BotR is a regulator associated with toxin production in Clostridium, and the chain used here may be a single domain of it.

Target sequence: MNLTELIADSKANHKYFEIICSKYSKKINFLVKSFNIELYRNDLLLFLWQLIKKINSSDFKSEQALHSYINISLKNYCINLYNKYHKNNRITYNSLLTDIEIDKNFSYNTIDNSSLIFDDLIVNLSEKQKKIIIMRYKYCLTDYEIASSLHVSRQAVHKNRVAALNKLHKSLIS

The binder is an 81-residue minibinder with this starting sequence: SDDNEAEFYFLLEIIYEIYLLSQRSPSSSDDDDDDKFDHPMTEPQLFSLFKKVFREFLPDESRSLSDEEWEDEFNDYFFNF

The two are predicted to dock like this:
Amino acid sequence: MNLTELIADSKANHKYFEIICSKYSKKINFLVKSFNIELYRNDLLLFLWQLIKKINSSDFKSEQALHSYINISLKNYCINLYNKYHKNNRITYNSLLTDIEIDKNFSYNTIDNSSLIFDDLIVNLSEKQKKIIIMRYKYCLTDYEIASSLHVSRQAVHKNRVAALNKLHKSLIS
Amino acid sequence: SDDNEAEFYFLLEIIYEIYLLSQRSPSSSDDDDDDKFDHPMTEPQLFSLFKKVFREFLPDESRSLSDEEWEDEFNDYFFNF
Repeated sequence: MNLTELIADSKANHKYFEIICSKYSKKINFLVKSFNIELYRNDLLLFLWQLIKKINSSDFKSEQALHSYINISLKNYCINLYNKYHKNNRITYNSLLTDIEIDKNFSYNTIDNSSLIFDDLIVNLSEKQKKIIIMRYKYCLTDYEIASSLHVSRQAVHKNRVAALNKLHKSLIS
Repeated sequence: SDDNEAEFYFLLEIIYEIYLLSQRSPSSSDDDDDDKFDHPMTEPQLFSLFKKVFREFLPDESRSLSDEEWEDEFNDYFFNF
């Protein structure tokens, strides 16, 4: 039974939602641990249920697009939970990640290697573009929050972000 | 390996957004060339980038993957089933 069929059937019978949950259980476990939001696991599951109820599978060109939409939606919701419950109490985002990463890893070298690869990807962006990419994708800020932080319009944030992604596209395929 | 997954997801979100943006028709009415992509990213190109990112960030997990397992991992993160 494919994902389109599971979603359609889950709207009439809640047992199919348990099957969908099972297929996403590894992703959900990773997300709640990575964002330190284990206390809010049920909020994430409720979000998944609400998302599945709202999805019209005919809006997607493929099963792959549908699955990726769900994965990205789950991650974006985890980012929102993190920002709501952790960011307001944290001046330094790195402090929280360091504590979690130290507990999960026994080695500092693994943490350093992960940061270096992302930093290398963005090295050729302008300083403004680097800030926007880091704030949007690493620190999970909205365009509004980025615009407020940089004292620019949302339109300027969007334009710079799309231009940065175009540069990254060219760098990634070369 | 689990701690590398956070950055893996950052990069997957970036490459997938690039993929989606590249699928849109370029606006010929705009004079702003910064919004244009030269060519759409194809699904095989996305798959190639996925494997590159996976190997860079999850090398222990990539060590034993068959071609079929690579497609399964790609579909689990982007497209599944």

The site is mostly helical. Its nonpolar and aromatic residues include F30, I117, F118, Y137, V162, L165, L168 and L172, set among basic ones such as K33, K75 and R161. Nothing here was tested at the bench: structures and effects on binding all come from computation. Each candidate makes one or two swaps in the reference, the best binder so far.

## Candidate 1: F37M

F37M leaves predicted binding about the same. The binder's loop residue F37 rests against target L165, N166 and H169, and methionine keeps only the last two. The pose shifts, with new hydrogen bonds from binder D35 to target H158 and from the binder's D38 backbone to target N166. These may offset the loss. F37 stays.

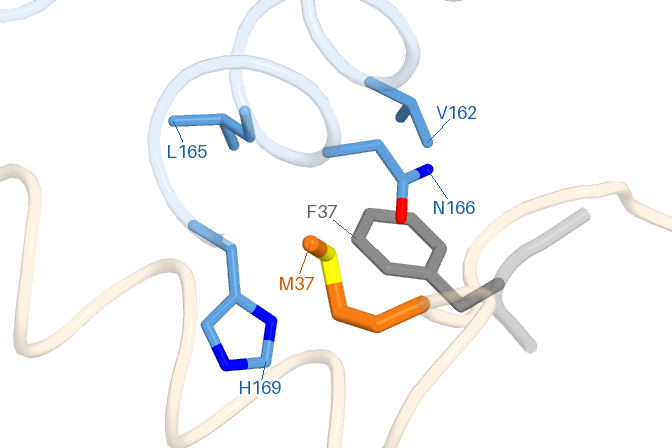
F37M beside target V162, L165, N166 and H169, with the old side chain gray, the new one orange and target residues blue. Each close-up shows one of several predicted models, with close polar atoms joined by dashes; some don't hold up in repeat predictions, and the text doesn't count them.

## Candidate 2: N4D

With N4D, the ranking hardly moves. The asparagine, early in helix 1, has no lasting partner, while aspartate hydrogen-bonds to target S114 in a shifted pose. Such a peripheral bond may offer little over bonding to water, and the swap is dropped.

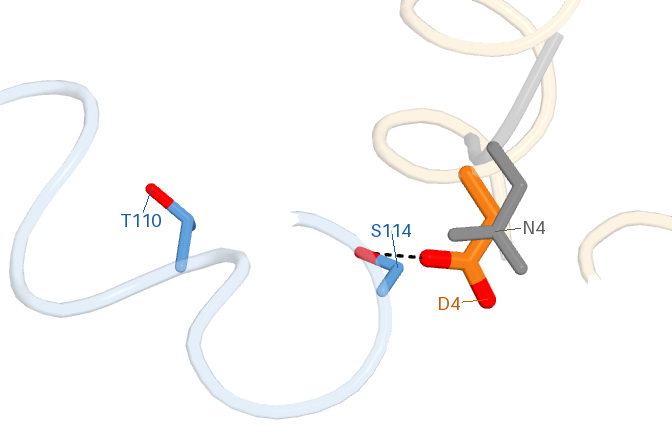
N4D with target T110 and S114.

## Candidate 3: F37A

F37A comes out behind in the prediction. Where the ring covers target L165, N166 and H169, alanine only grazes N166, and the binder moves. A methyl group is probably too small to fill space that phenylalanine or methionine can occupy.

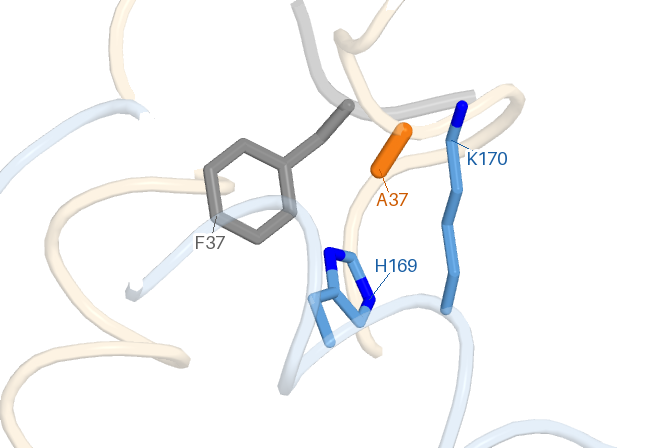
F37A with target H169 and K170, the old binder superimposed on the new pose.

## Candidate 4: E17W

E17W is expected to reduce affinity sharply. From helix 1, the glutamate forms a salt bridge with target R161 and a hydrogen bond with Y137, while lying against Y137 and L165. The variant cannot be placed reliably, so its contacts are unknown. Tryptophan lacks the charge to pair with arginine and may also be too bulky.

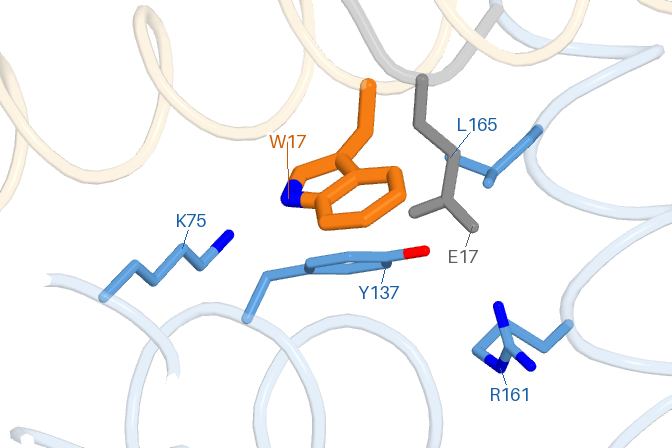
E17W with target K75, Y137, R161 and L165.

## Candidate 5: D3G and I18R

Together, D3G and I18R make a poorer predicted binder. Position 3 has no stable contact in either form. Binder I18 nestles against target L165, L168 and H169, whereas arginine keeps only H169. In the shifted pose, binder F37 loses target H169, though some nonpolar contacts form elsewhere. A charge facing leucines is the likelier cause, but neither swap is tested alone.

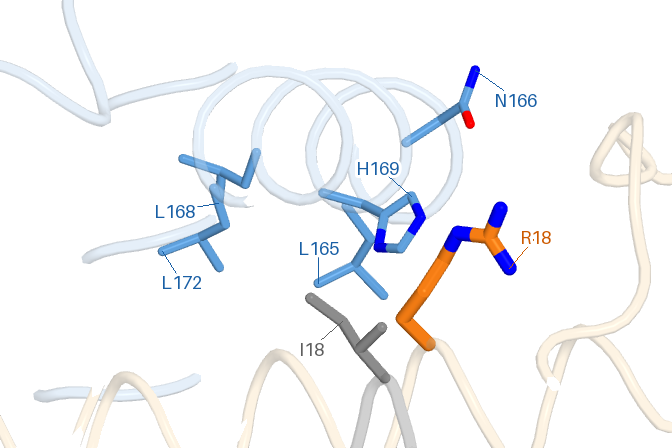
I18R with target L165, N166, L168, H169 and L172.

## Candidate 6: Y77A

Y77A ranks about level with the reference. The tyrosine in helix 4 only brushes target K27, S68 and N71, and alanine has no regular partner. Although the pose changes, the ring seems to contribute little in this design. The swap is not kept.

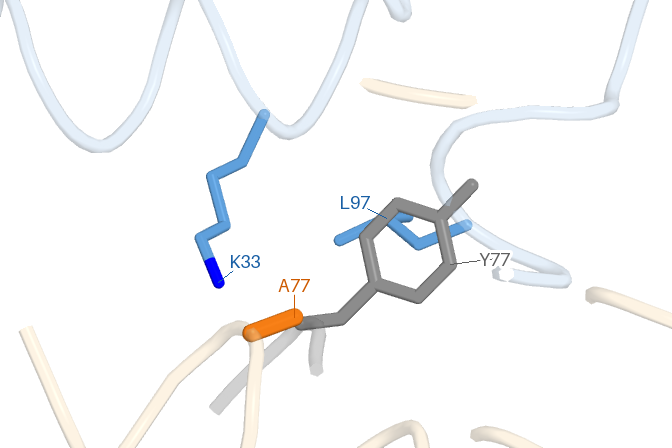
Y77A with target K33 and L97, the old binder overlaid on the new pose.

## Candidate 7: D35T and V53F

With D35T and V53F, the modelled interaction gets much stronger. In the loop, threonine retains the aspartate's contact with target V162 and adds K159. In helix 2, phenylalanine reaches target I117, which valine does not engage, and the pose adjusts. The ring plausibly buries more nonpolar surface, and threonine may suit a neighbouring valine better than a charge does. The credit cannot be divided, and both swaps enter the new reference.

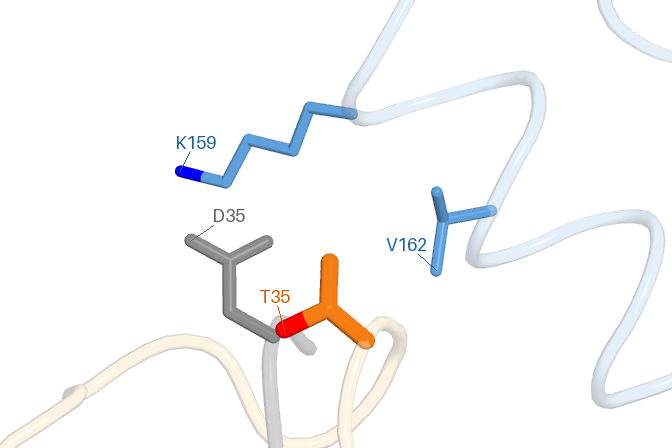
D35T with target K159 and V162.

## Candidate 8: D3E and A6N

The pair D3E and A6N makes no clear difference to the prediction. Neither original residue holds the target steadily. Glutamate just reaches target N113, and asparagine finds no lasting partner, so both appear to lie at the margin of the interface.

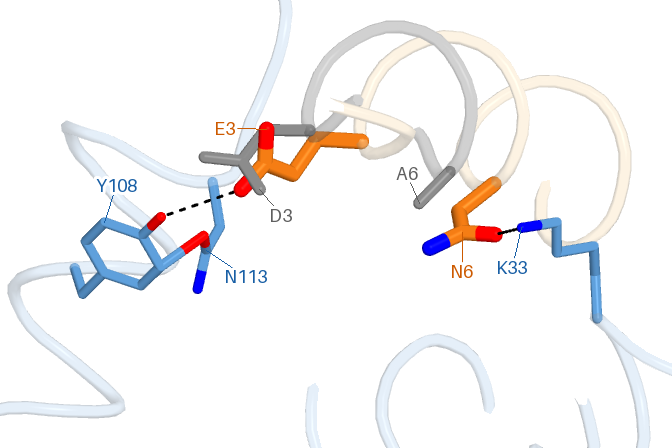
D3E and A6N with target K33, Y108 and N113.

## Candidate 9: A6N

On its own, A6N is expected to leave affinity much as it is. Asparagine makes a glancing contact with target K33 that alanine lacks, apparently too faint to matter. The reference keeps A6.

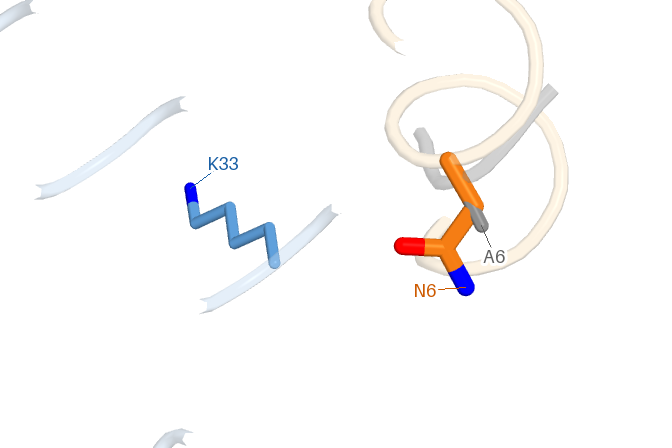
A6N with target K33.

## Candidate 10: F37G and L49R

Combining F37G with L49R puts the candidate far behind in the prediction. Glycine removes the ring that covers target L165, N166 and H169, and arginine replaces a helix 2 leucine that meets target L172. No trustworthy pose emerges. Lost bulk, a looser loop and a charge at a nonpolar contact could all contribute.

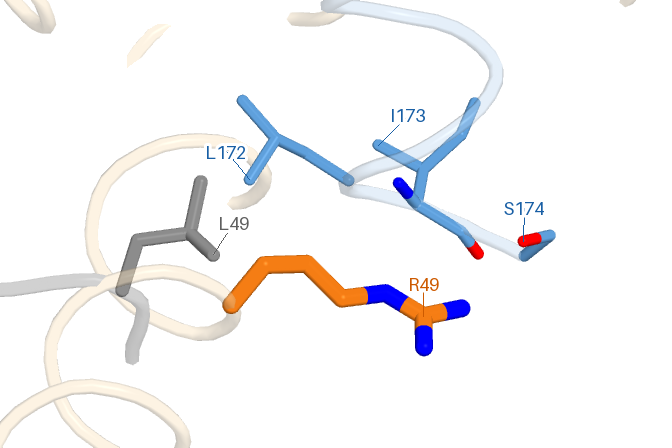
L49R with target L172, I173 and S174, the variant overlaid on the earlier pose.

## Candidate 11: I14D

I14D ranks far lower. The helix 1 isoleucine leans on target Y137, in a largely nonpolar part of the site, and with aspartate the binder's placement becomes uncertain. The likely reason is that burying a carboxylate strips away its water without supplying a compensating partner.

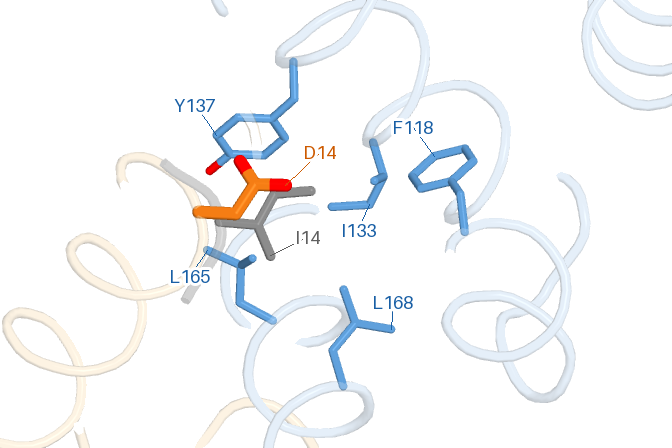
I14D with target F118, I133, Y137, L165 and L168, the variant superimposed on the earlier pose.

## Candidate 12: D3E

Taken alone, D3E neither gains nor loses appreciably in the ranking. The longer side chain touches target D112, where aspartate has no consistent contact. Two acids have little to offer each other, which may explain the lack of benefit. D3 remains.

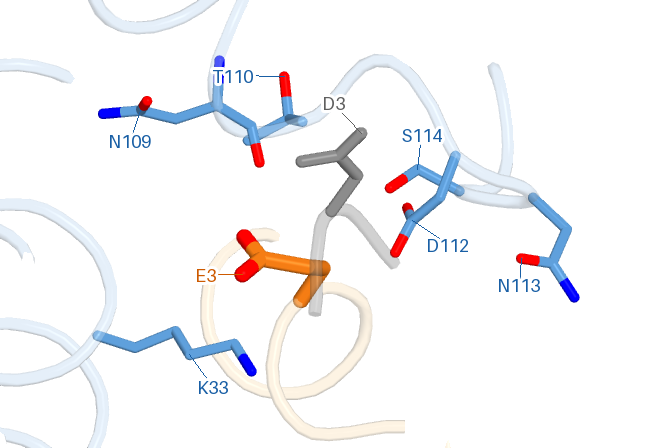
D3E with target K33, N109, T110, D112, N113 and S114.

## Candidate 13: D33T

Predicted binding holds steady with D33T. The loop aspartate skims target N166, and threonine gives up even that. As the pose shifts, binder F37 gains target V162 and binder D38 gains target K170. The added contacts bring no evident advantage, and the swap is set aside.

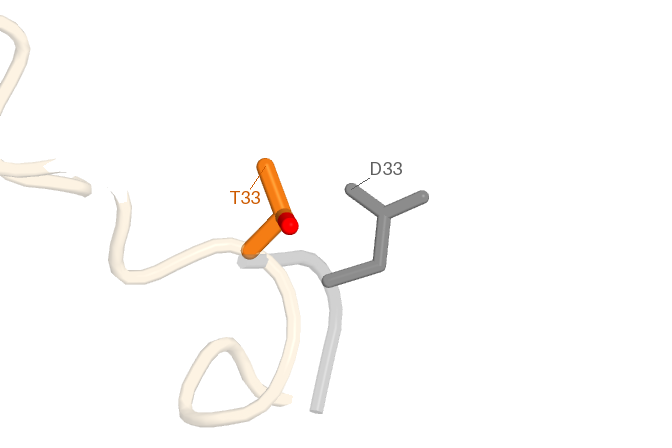
D33T, with no target residue near enough to be drawn.

## Candidate 14: F57V

F57V is about as good a predicted binder as the reference. Both side chains meet target I117 from helix 2. Elsewhere, binder E7 and L11 gain contacts with that isoleucine, while binder E5 loses its salt bridge to target K33 and binder F10 loses target F118. Binder D3 also nears the like-charged target D112. A smaller nonpolar group seems sufficient, but F57 is retained.

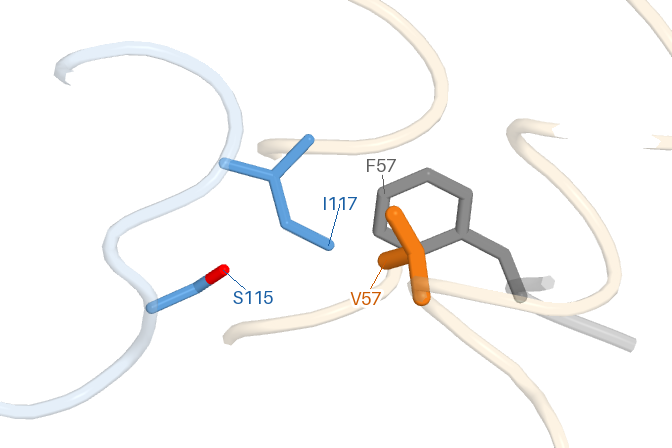
F57V with target S115 and I117.

## Candidate 15: Y9F and F37L

The modelled interaction weakens with Y9F and F37L. Without its hydroxyl, binder residue 9 keeps target F30 but loses K33. Leucine at 37 keeps target N166 but loses L165 and H169. Despite gains elsewhere, the shifted pose also separates binder E13 from target R136 and binder I18 from target L168. Branched leucine may cover this patch less well than a ring or flexible methionine, though Y9F could share the blame.

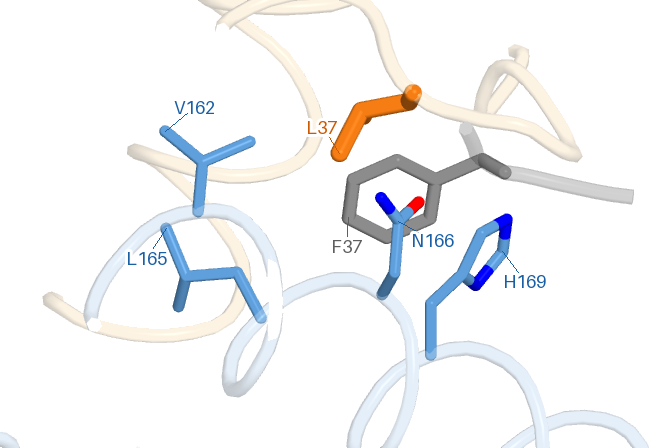
F37L with target V162, L165, N166 and H169.

## Candidate 16: F10Y and F79M

F10Y with F79M ranks alongside the reference. Tyrosine preserves the ring's contacts with target F118, Y137 and K138, and residue 79 only brushes target H67 either way. Binder E7 and L11 pick up target I117, without evident benefit. The swaps appear conservative at these sites, and neither is adopted.

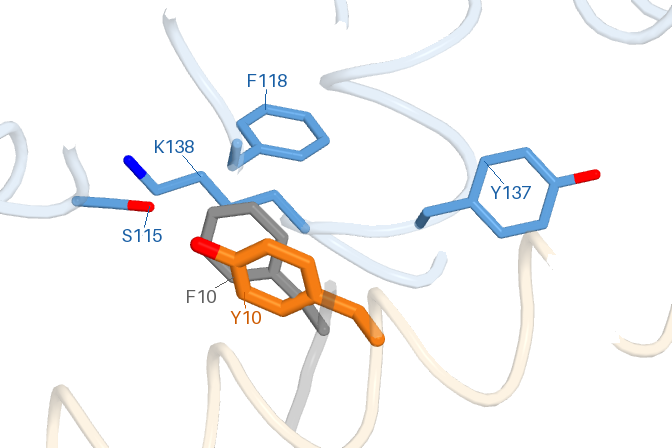
F10Y with target S115, F118, Y137 and K138.

## Candidate 17: S25Y

S25Y comes out ahead in the prediction. The loop serine has no stable contact, but tyrosine reaches target V162, which binder F37 now also meets. The two rings probably shield this valine from water together. The swap joins the reference.

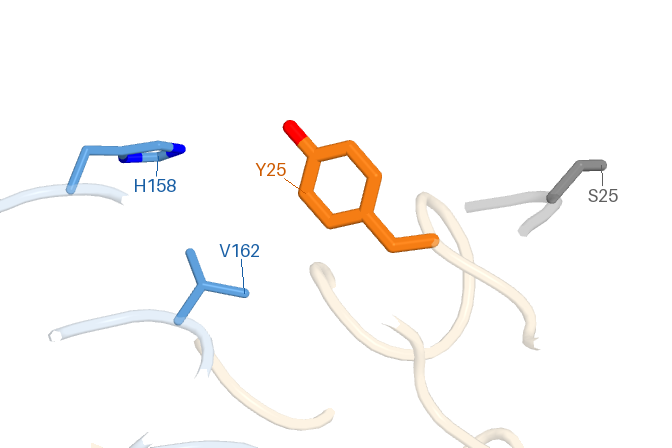
S25Y with target H158 and V162, the old binder overlaid on the new pose.

## The resulting design

The best design is candidate 17, carrying S25Y, D35T and V53F. It ranks far above the start, and its interface is predicted with confidence.

Final sequence: SDDNEAEFYFLLEIIYEIYLLSQRYPSSSDDDDDTKFDHPMTEPQLFSLFKKFFREFLPDESRSLSDEEWEDEFNDYFFNF

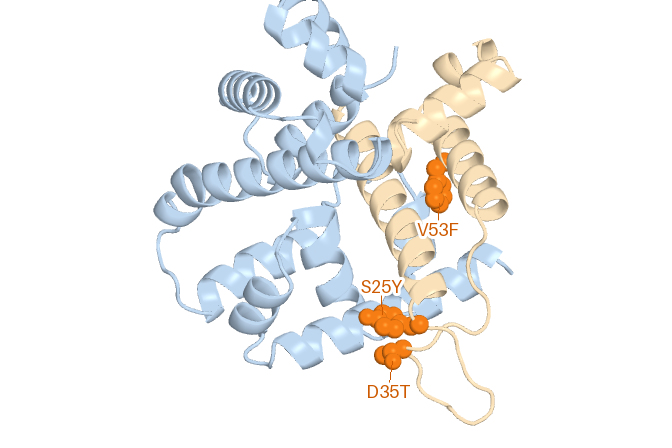
The final complex, with the target pale blue, the binder pale orange and the side chains changed from the start as orange spheres.

## What the target wants

The predictions favor a first helix that combines nonpolar and acidic side chains. Binder I14 and I18 cover the target's surface from F118 and Y137 to L165 and L168, with an aromatic residue at binder position 10 alongside. Binder E17 pairs with target R161 and Y137, and binder E13 with target K75 and R136.

In the binder's loop, the predictions favor phenylalanine or methionine at 37 and tyrosine at 25, around target V162, L165 and H169. Binder T35 and F53 help as a pair, with F53 joining a nonpolar residue at 57 against target I117.

The changes to avoid are a charge at binder position 14, a bulky neutral replacement for E17 and a very small residue at 37. Arginine at 18 or 49 is also suspect, though each is seen only in a double swap. The swaps tried at the margins, at binder positions 3, 4, 6 and 33, bring no predicted gain.